# An antibody Fv on a helix of a YCII-related protein

The surface this antibody covers is mostly one face of a helix, together with the loops beside it. Arginines stand at either end of the patch, with small and nonpolar side chains between them. It belongs to a YCII-related domain-containing protein from Pseudomonadota.

Target sequence: MQKYVLVYRGHPDFENREEGANHMEAWRAWSAGLGDHMVDPGMPVSAVHRINPNRSVTAGDPSDPLAGVTIIQAESMEQAVELASKCPHLDAGGSMEVAEAMDMEM

Starting Fv: VH: QVQLQQSGAELVRPGTSVKVSCKASGYNFLMYEIQWIKQRPGQGLEWIGVILPFYDLTDYNANFKGKATLTADKSSSIVYMQLSSLTSDDSAVYFCARMDIGKEDADHYWGQGTTLTVSS VL: DVVMTQTPLSLPVSLGDQASISCSSSQSLEDDDGDDLLHWYLQKPGQSPKLLIYKASNRDSGVPDRFSGSGSGTYFTLKISRVEAEDLGVYFCSQDRYSPLTFGGGTKLEIK

Backbone model:
């Protein structure tokens, strides 16, 4: 299977604990349902910094912040997108990018 | 293996505050709620409240609002329970727990308990 | 708050006996999926509670099949077909259908 990088954008904001807990349960269910497609569950992120070509440091894009990364494997880009499209991150108003990983012998 | 390791026994005076810790390991701390349970000697169990560490979201039993405060240190994977304005009624064993029940399984993990004695 | 009432409070037995413990709730514990959110725990002296039965009738992993749970709605039963020494302790029912989570008062299973 080919590897794909899932990039999560946006930070869901919940009004109460129950909404947050339901979202987390859905995340765990989606992640478990990936089975052998899961390669690296990755990490959520915060505090994004951008290093510009002149080496200055600025904040990341506040309108579409990077929220995390996951690595999955799938038989095709079509399958990878189908798996990603079921992610609860989308239901919470976030967005995702699916990128095909290039093999590198390192 | 999932473990919840609680801080040691406390002997404190009335009117003070105490902070009990619950260190989580063996699982993704941010993705699961931690519950707190009170057990007085020879009595049943009382639910204190719950924290979802990822979002710092909490719910409390009304009987413990103003008494208990739950917080999390995400970087160390520790949940804290602070009890304020202590009285003898607060003398109990306190447990932290994961109490997750799914459609076809259950994942329950309990800390070993922290004994609090409030004595004048 | 949902009131959970356990009977009996004390249940003296001989080893090998059948034991039966009842738990009633002041409200139905059935959720929208038709599951009864009623759970049973055993607490041995000096230990934390351990889950035995979840959602009225499902044994937790590693729980012997001599433990069985039944019931629905507002009335539930835990049965032990043949009591062994390791089964002694205090049994609690609990519900998590409604906040706050509430527990029964406990049933002490002890040797006659």
């Amino acid at each position: 299977m080919q590897k794909y990088v899932l990039v999560y954008r946006g930070h869901p904001d919940f009004e109460n604990r129950e909404e947050g807990a339901n979202h987390m349960e859905a995340w765990r269910a989606w992640s478990a349902g990936l089975g052998d497609h899961m390669v690296d569950p990755g990490m959520p992120v915060s505090a994004v910094h951008r290093i510009n070509p002149n080496r200055s440091v600025t904040a990341g894009d506040p309108s579409d912040p990077l929220a995390g990364v996951t690595i999955i494997q799938a038989e095709s880009m079509e399958q990878a997108v189908e798996l990603a499209s079921k992610c609860p991150h989308l239901d919470a108003g976030g967005s995702m990018e699916v990128a095909e990983a290039m093999d590198m012998e390192m | 293996q999932v473990q919840l390791q609680q801080s040691g026994a406390e002997l404190v005076r009335p009117g003070t505050s105490v902070k009990v810790s619950c260190k989580a390991s063996g699982y993704n701390f941010l993705m699961y709620e931690i519950q707190w349970i009170k057990q007085r000697p020879g009595q049943g169990l009382e639910w204190i409240g719950v924290i979802l560490p990822f979002y710092d979201l909490t719910d409390y039993n009304a009987n413990f609002k103003g008494k208990a405060t739950l917080t999390a240190d995400k970087s160390s994977s520790i949940v804290y329970m602070q009890l304020s304005s202590l009285t003898s009624d607060d003398s109990a064993v306190y447990f932290c727990a994961r109490m997750d029940i799914g459609k076809e399984d259950a994942d329950h993990y309990w800390g070993q308990g922290t004994t609090l004695t409030v004595s004048s | 708050d949902v009131v959970m009432t356990q009977t009996p409070l004390s249940l003296p037995v001989s080893l090998g006996d059948q034991a039966s413990i009842s738990c009633s709730s002041s409200q139905s514990l059935e959720d929208d999926d038709g599951d009864d959110l009623l759970h049973w725990y055993l607490q041995k002296p000096g230990q934390s509670p351990k889950l035995l039965i979840y959602k009225a009738s499902n044994r937790d992993s590693g729980v012997p099949d001599r433990f069985s749970g039944s019931g629905s709605g507002t009335y539930f039963t835990l049965k032990i077909s043949r009591v062994e020494a390791e089964d002694l302790g205090v049994y609690f029912c609990s519900q998590d259908r409604y906040s706050p989570l509430t527990f029964g008062g406990g049933t002490k299973l002890e040797i006659k």

All structures and binding outcomes here are computational predictions, and none has been measured. Residues are numbered sequentially along each chain, and antibody residues are labelled heavy or light. Each variant is built on, and compared with, the best design so far, called the template.

At the start, heavy CDR-H2 covers the target from Phe14 to Met24 and reaches its Pro44. Heavy CDR-H1 meets the target's Met24, Trp27 and Arg28, while heavy Glu33 and Asp59 both form salt bridges with target Arg17.

## Around the target's Arg17

The first variant, heavy Leu57Asn, ranks far lower than the template. The leucine lies against the target's Asn16 and Arg17, but with asparagine no reliable binding arrangement emerges. The two side chains are similar in size, so the likely loss is nonpolar surface: arginine has a hydrocarbon stem that a leucine can cover well.

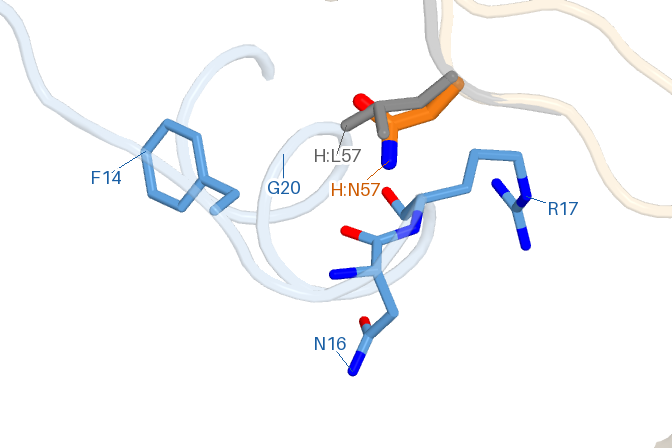
Heavy Leu57Asn on the template's pose near target Asn16 and Arg17, with the old side chain gray, the new one orange and the target blue. In every panel, a dashed line is a polar contact in that particular model; the discussion ignores those that don't recur across predictions.

Heavy Met31Leu, Glu33Tyr and Thr58Asp together are expected to hurt badly. In the template, heavy Met31 rests on the target's Met24 and Trp27, heavy Glu33 pairs with Arg17, and heavy Thr58 only grazes that arginine. The variant cannot be placed on the target with confidence. Removing a salt-bridging acid is a plausible cause, though no edit is tested alone.

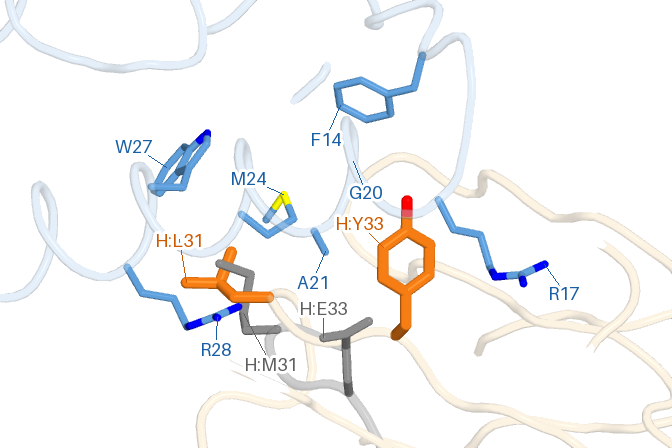
Heavy Met31Leu and Glu33Tyr beside target Arg17, Met24, Trp27 and Arg28.

With heavy Leu57Glu, the design ranks much lower. An acid near target Arg17 might seem attractive, but the leucine's packing on Asn16 and Arg17 gives way to an uncertain pose. The arginine already has two acidic partners, and as with asparagine, a polar group seems a poor substitute for hydrocarbon here.

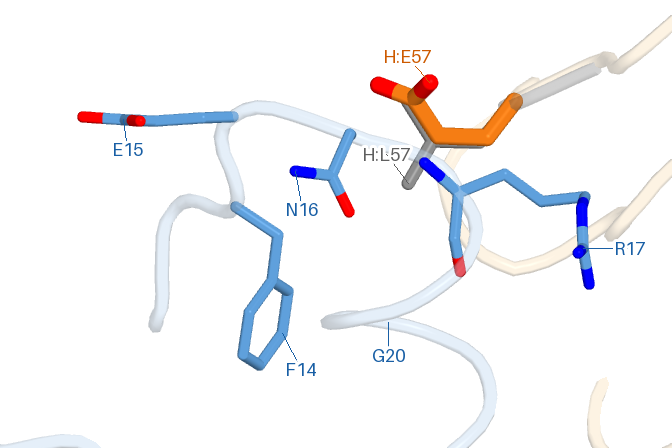
Heavy Leu57Glu on the template's pose, near target Asn16 and Arg17.

## The middle of the helix and CDR-H3

Heavy Tyr55Phe is expected to help. The tyrosine sits against the target's Phe14, Gly20 and Met24, and the phenylalanine keeps these contacts while adding Pro12 and His23. A hydroxyl is costly to bury without a hydrogen-bond partner, so removing it may let the ring settle into this largely nonpolar hollow. The edit joins the template.

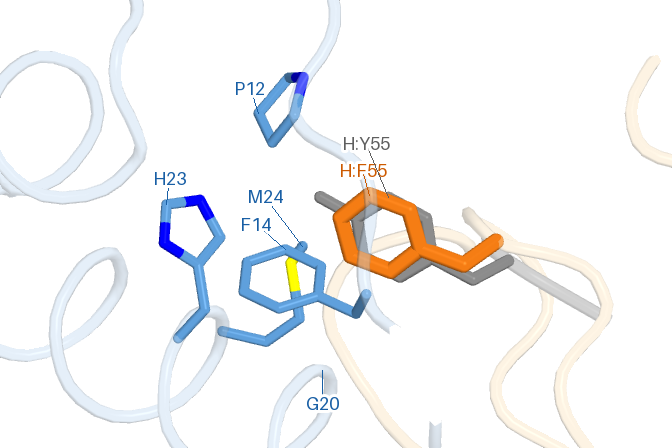
Heavy Tyr55Phe among target Pro12, Phe14, Gly20, His23 and Met24.

Heavy Met99Leu, in CDR-H3, leaves the ranking about where it is. Neither side chain touches the target consistently, so swapping one nonpolar residue for another has little to act on. The template keeps methionine.

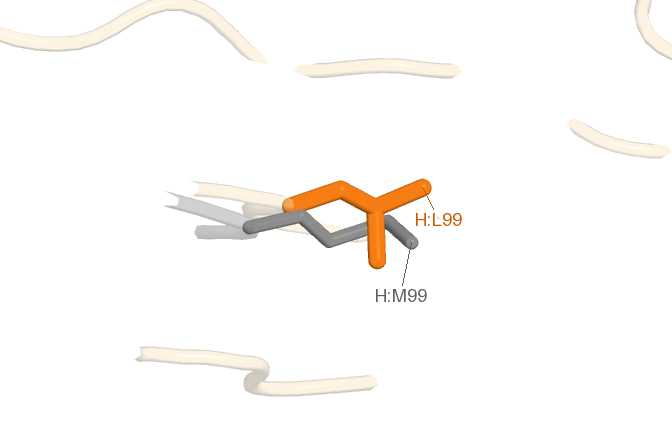
Heavy Met99Leu, with no target residue close enough to show.

A variant with heavy Leu52Asn ranks lower. Leucine lies across the target's Gly20, Ala21 and Met24, whereas asparagine only brushes them. Glycine and alanine leave a shallow stretch of helix, which a polar amide probably covers less well than a branched hydrocarbon.

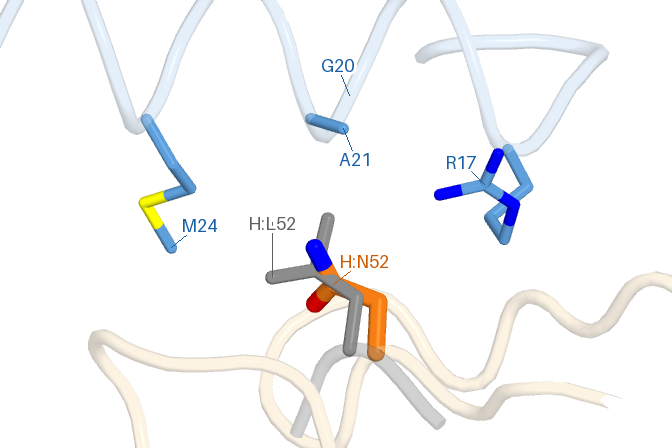
Heavy Leu52Asn facing target Gly20, Ala21 and Met24.

## The two strands of CDR-H2

Heavy Asp59Phe is expected to hurt severely. The aspartate both packs against target Arg17 and forms a salt bridge with it, and the phenylalanine variant has no dependable pose. Aromatic rings can stack on arginine, but here a ring apparently cannot stand in for the small, charged side chain.

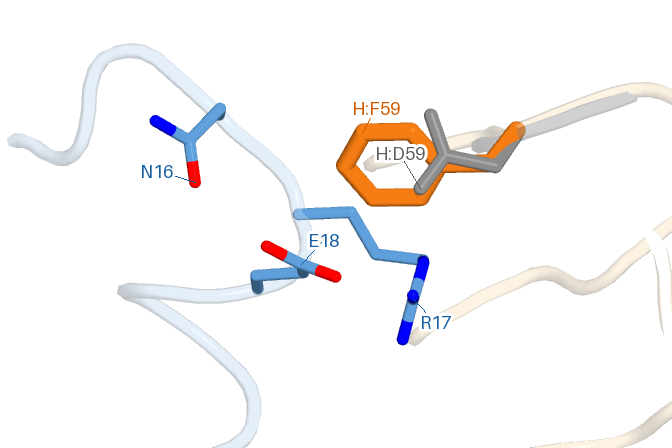
Heavy Asp59Phe on the template's pose, near target Asn16, Arg17 and Glu18.

Combining heavy Val50Pro, Leu52Ile and Leu57Arg sends the design far down the ranking. Heavy Val50 and Leu57 normally press on target Arg17, and heavy Leu52 covers the adjoining helix, but the variant's placement is too uncertain to assign contacts. Proline could disturb the strand and the new arginine could repel the target's own, though the effects cannot be separated.

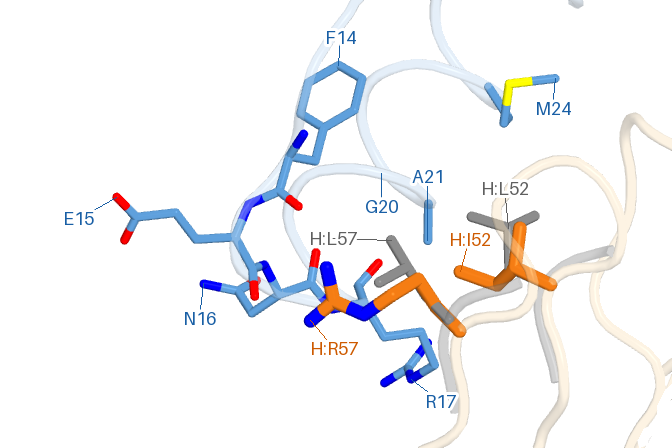
Heavy Leu57Arg and Leu52Ile on the template's pose, near target Arg17, Gly20, Ala21 and Met24.

Heavy Leu52Tyr also ranks far lower. Where leucine fits against the target's Gly20, Ala21 and Met24, tyrosine yields no trustworthy pose. The long ring may be too much for the gap over the helix. Taken with the asparagine result, this suggests that both size and nonpolar character matter here.

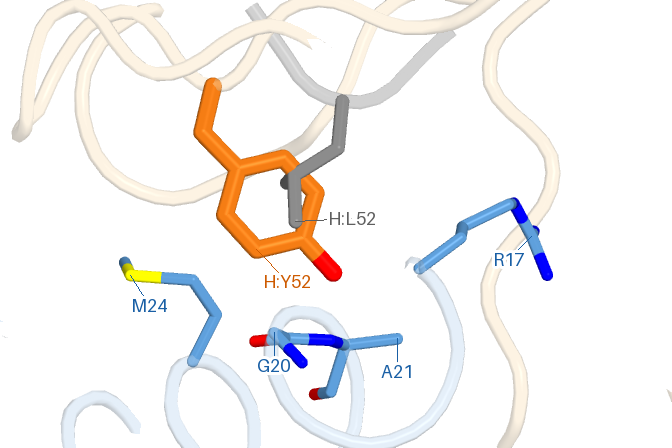
Heavy Leu52Tyr beside target Gly20, Ala21 and Met24.

## CDR-H1 and the edge of the patch

Heavy Tyr32Leu is expected to hurt. Both side chains lie against target Arg28, so the contacts alone do not explain the drop. One possibility is that a flat aromatic ring suits the arginine's flat, charged tip better than leucine does.

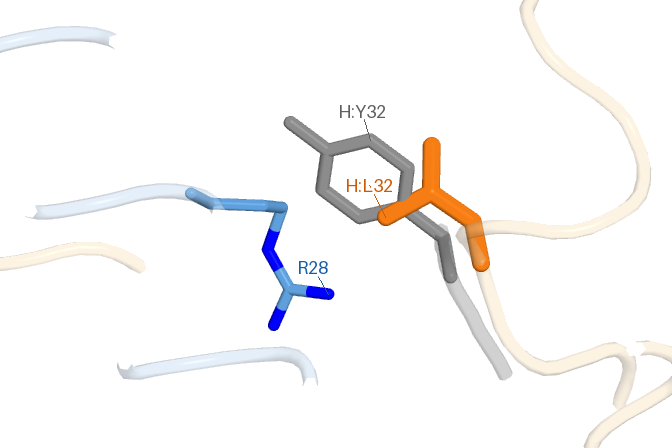
Heavy Tyr32Leu next to target Arg28.

With heavy Asn28Arg, the design ranks higher. Asparagine has no lasting contact with the target, but the longer arginine reaches a neighbouring loop, resting on its Pro41 and hydrogen bonding to the backbone of Gly42. Extending the interface in this way probably accounts for the gain. The template now carries heavy Arg28 as well as Phe55.

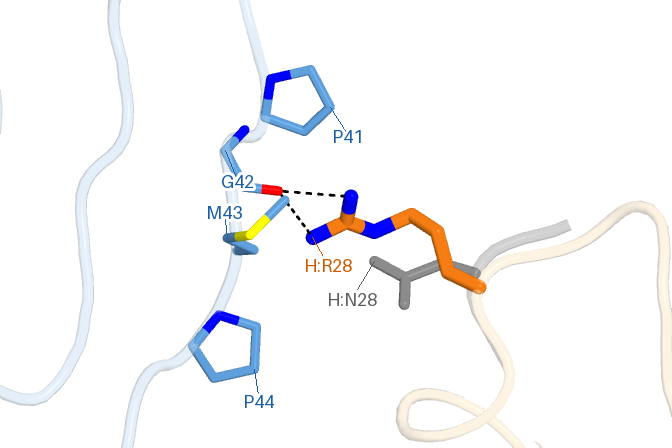
Heavy Asn28Arg beside target Pro41, Gly42, Met43 and Pro44.

## The helix face and the loop before it

Heavy Leu52Asn, tried on this updated template, ranks lower once again. The leucine's packing on target Gly20, Ala21 and Met24 dwindles to a light touch. Heavy Phe55 picks up the target's Pro12, a contact that comes and goes between models, but this apparently does not make up for the loosely covered helix.

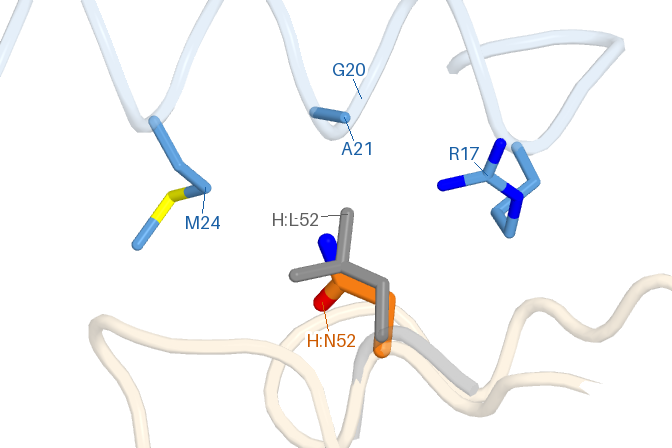
Heavy Leu52Asn opposite target Arg17, Gly20, Ala21 and Met24.

The combination of heavy Tyr32Phe, Phe55Gln and Leu57Pro is expected to hurt a great deal. Heavy Phe32 still meets target Arg28. Heavy Gln55 keeps Phe14 and hydrogen bonds to the backbone of Pro12, but gives up the ring's contacts with Gly20, His23 and Met24. Heavy Pro57 retains Arg17 and loses Asn16.

Elsewhere, heavy Leu30, Glu33 and Phe54 gain contacts with target Pro44, Ala21 and Pro12 respectively, while heavy Leu52 leaves Ala21. Reduced nonpolar cover of the helix may outweigh the new hydrogen bond, although no single edit can be blamed.

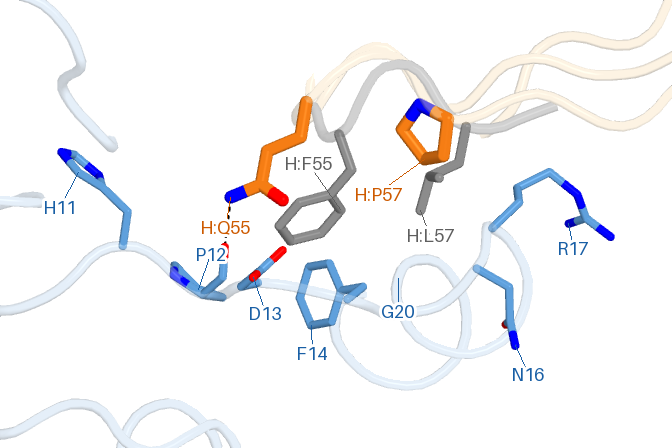
Heavy Phe55Gln and Leu57Pro near target Pro12, Phe14, Asn16, Arg17 and Gly20.

## The light chain and the surrounding loops

Light Glu30Val makes no appreciable difference to the ranking. This CDR-L1 position has no regular contact with the target as either residue, which is consistent with its charge mattering little. Glutamate stays.

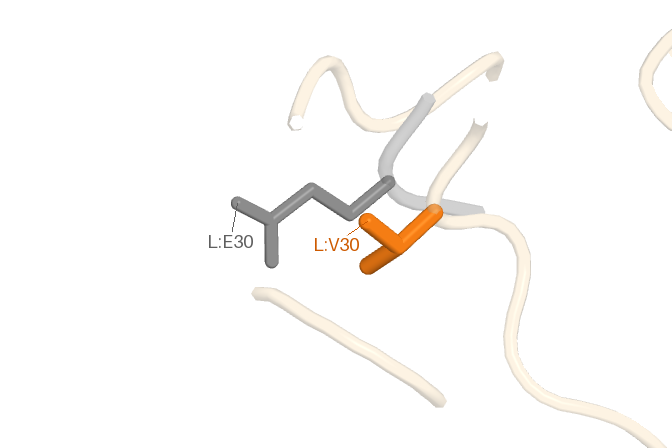
Light Glu30Val, with no target residue near enough to draw.

Heavy Pro53Ile, heavy Asp100Asn and light Asp96Ser are together expected to help. Heavy position 53 and light position 96 make no consistent target contact before or after, and heavy Asn100 comes just within reach of target Arg28. Nearby, heavy Leu52 gains target Arg17 while heavy Leu57 loses Asn16.

These small shifts do not clearly explain the gain. Replacing the proline might let CDR-H2 resettle, and removing two acids changes the Fv's charge, but no edit can claim the credit. All three enter the template.

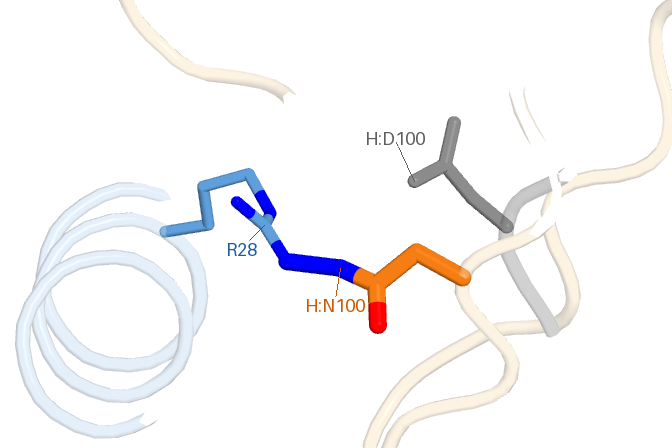
Heavy Asp100Asn near target Arg28.

## The base of CDR-H2

Heavy Asp59Tyr ranks far below the template. The tyrosine lies against the target's Asn16 and Arg17 but cannot keep the aspartate's salt bridge, and the antibody shifts. Heavy Trp47 now touches target Arg17 and heavy Phe54 touches Trp27. Meanwhile heavy Glu33 loses its own salt bridge to Arg17, heavy Leu52 leaves that arginine, and heavy Met31 leaves Met24. As with phenylalanine, trading the acid for a bulky ring seems to unsettle the wider interface.

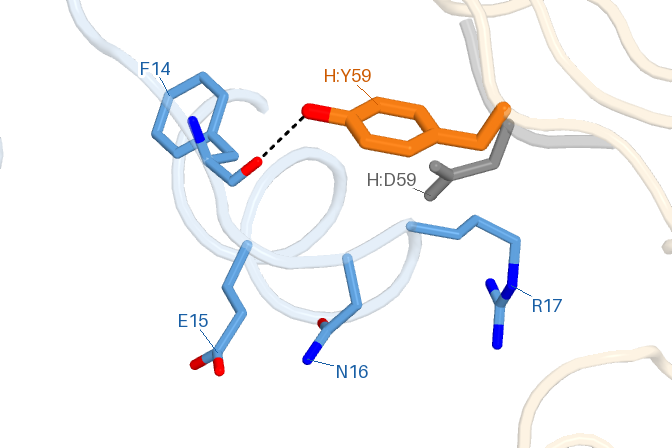
Heavy Asp59Tyr near target Asn16 and Arg17, with the earlier binder laid onto the new pose.

## The assembled interface

The best design carries heavy Asn28Arg, Pro53Ile, Tyr55Phe and Asp100Asn, plus light Asp96Ser. It ranks far higher than the starting Fv, and its interface is predicted with confidence.

Final Fv: VH: QVQLQQSGAELVRPGTSVKVSCKASGYRFLMYEIQWIKQRPGQGLEWIGVILIFFDLTDYNANFKGKATLTADKSSSIVYMQLSSLTSDDSAVYFCARMNIGKEDADHYWGQGTTLTVSS VL: DVVMTQTPLSLPVSLGDQASISCSSSQSLEDDDGDDLLHWYLQKPGQSPKLLIYKASNRDSGVPDRFSGSGSGTYFTLKISRVEAEDLGVYFCSQSRYSPLTFGGGTKLEIK

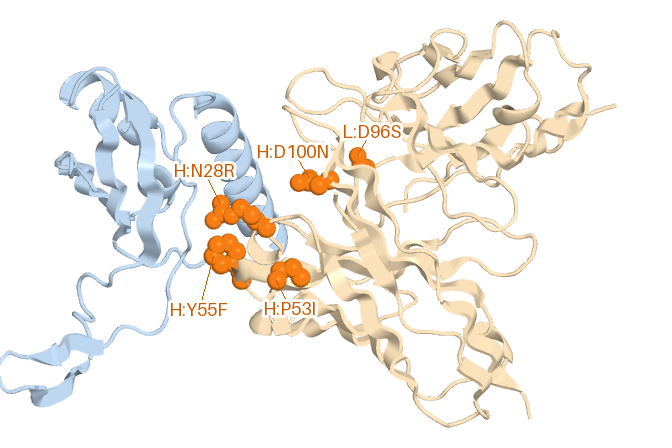
The whole final complex, with the target pale blue, the binder pale orange and side chains that differ from the start as orange spheres.

The predictions favor a binder that holds this target through heavy CDR-H1 and CDR-H2. Target Arg17 is best served by acids at heavy 33 and 59, with nonpolar cover from heavy Val50, Leu52 and Leu57. The evidence is more direct for Asp59, since Glu33 changes only alongside other edits.

Along the helix, the favored side chains are a leucine at heavy 52 over target Gly20 and Ala21, and a phenylalanine at heavy 55 among Phe14, His23 and Met24. Heavy Phe54 and Met31 complete the cover around Met24. At the far end, the models prefer tyrosine to leucine at heavy 32 against target Arg28, and a long arginine at heavy 28 to reach Pro41 and the Gly42 backbone.

The changes to avoid, on these predictions, are polar residues at heavy 52 or 57, a bulky ring at heavy 52, and an aromatic in place of the acid at heavy 59.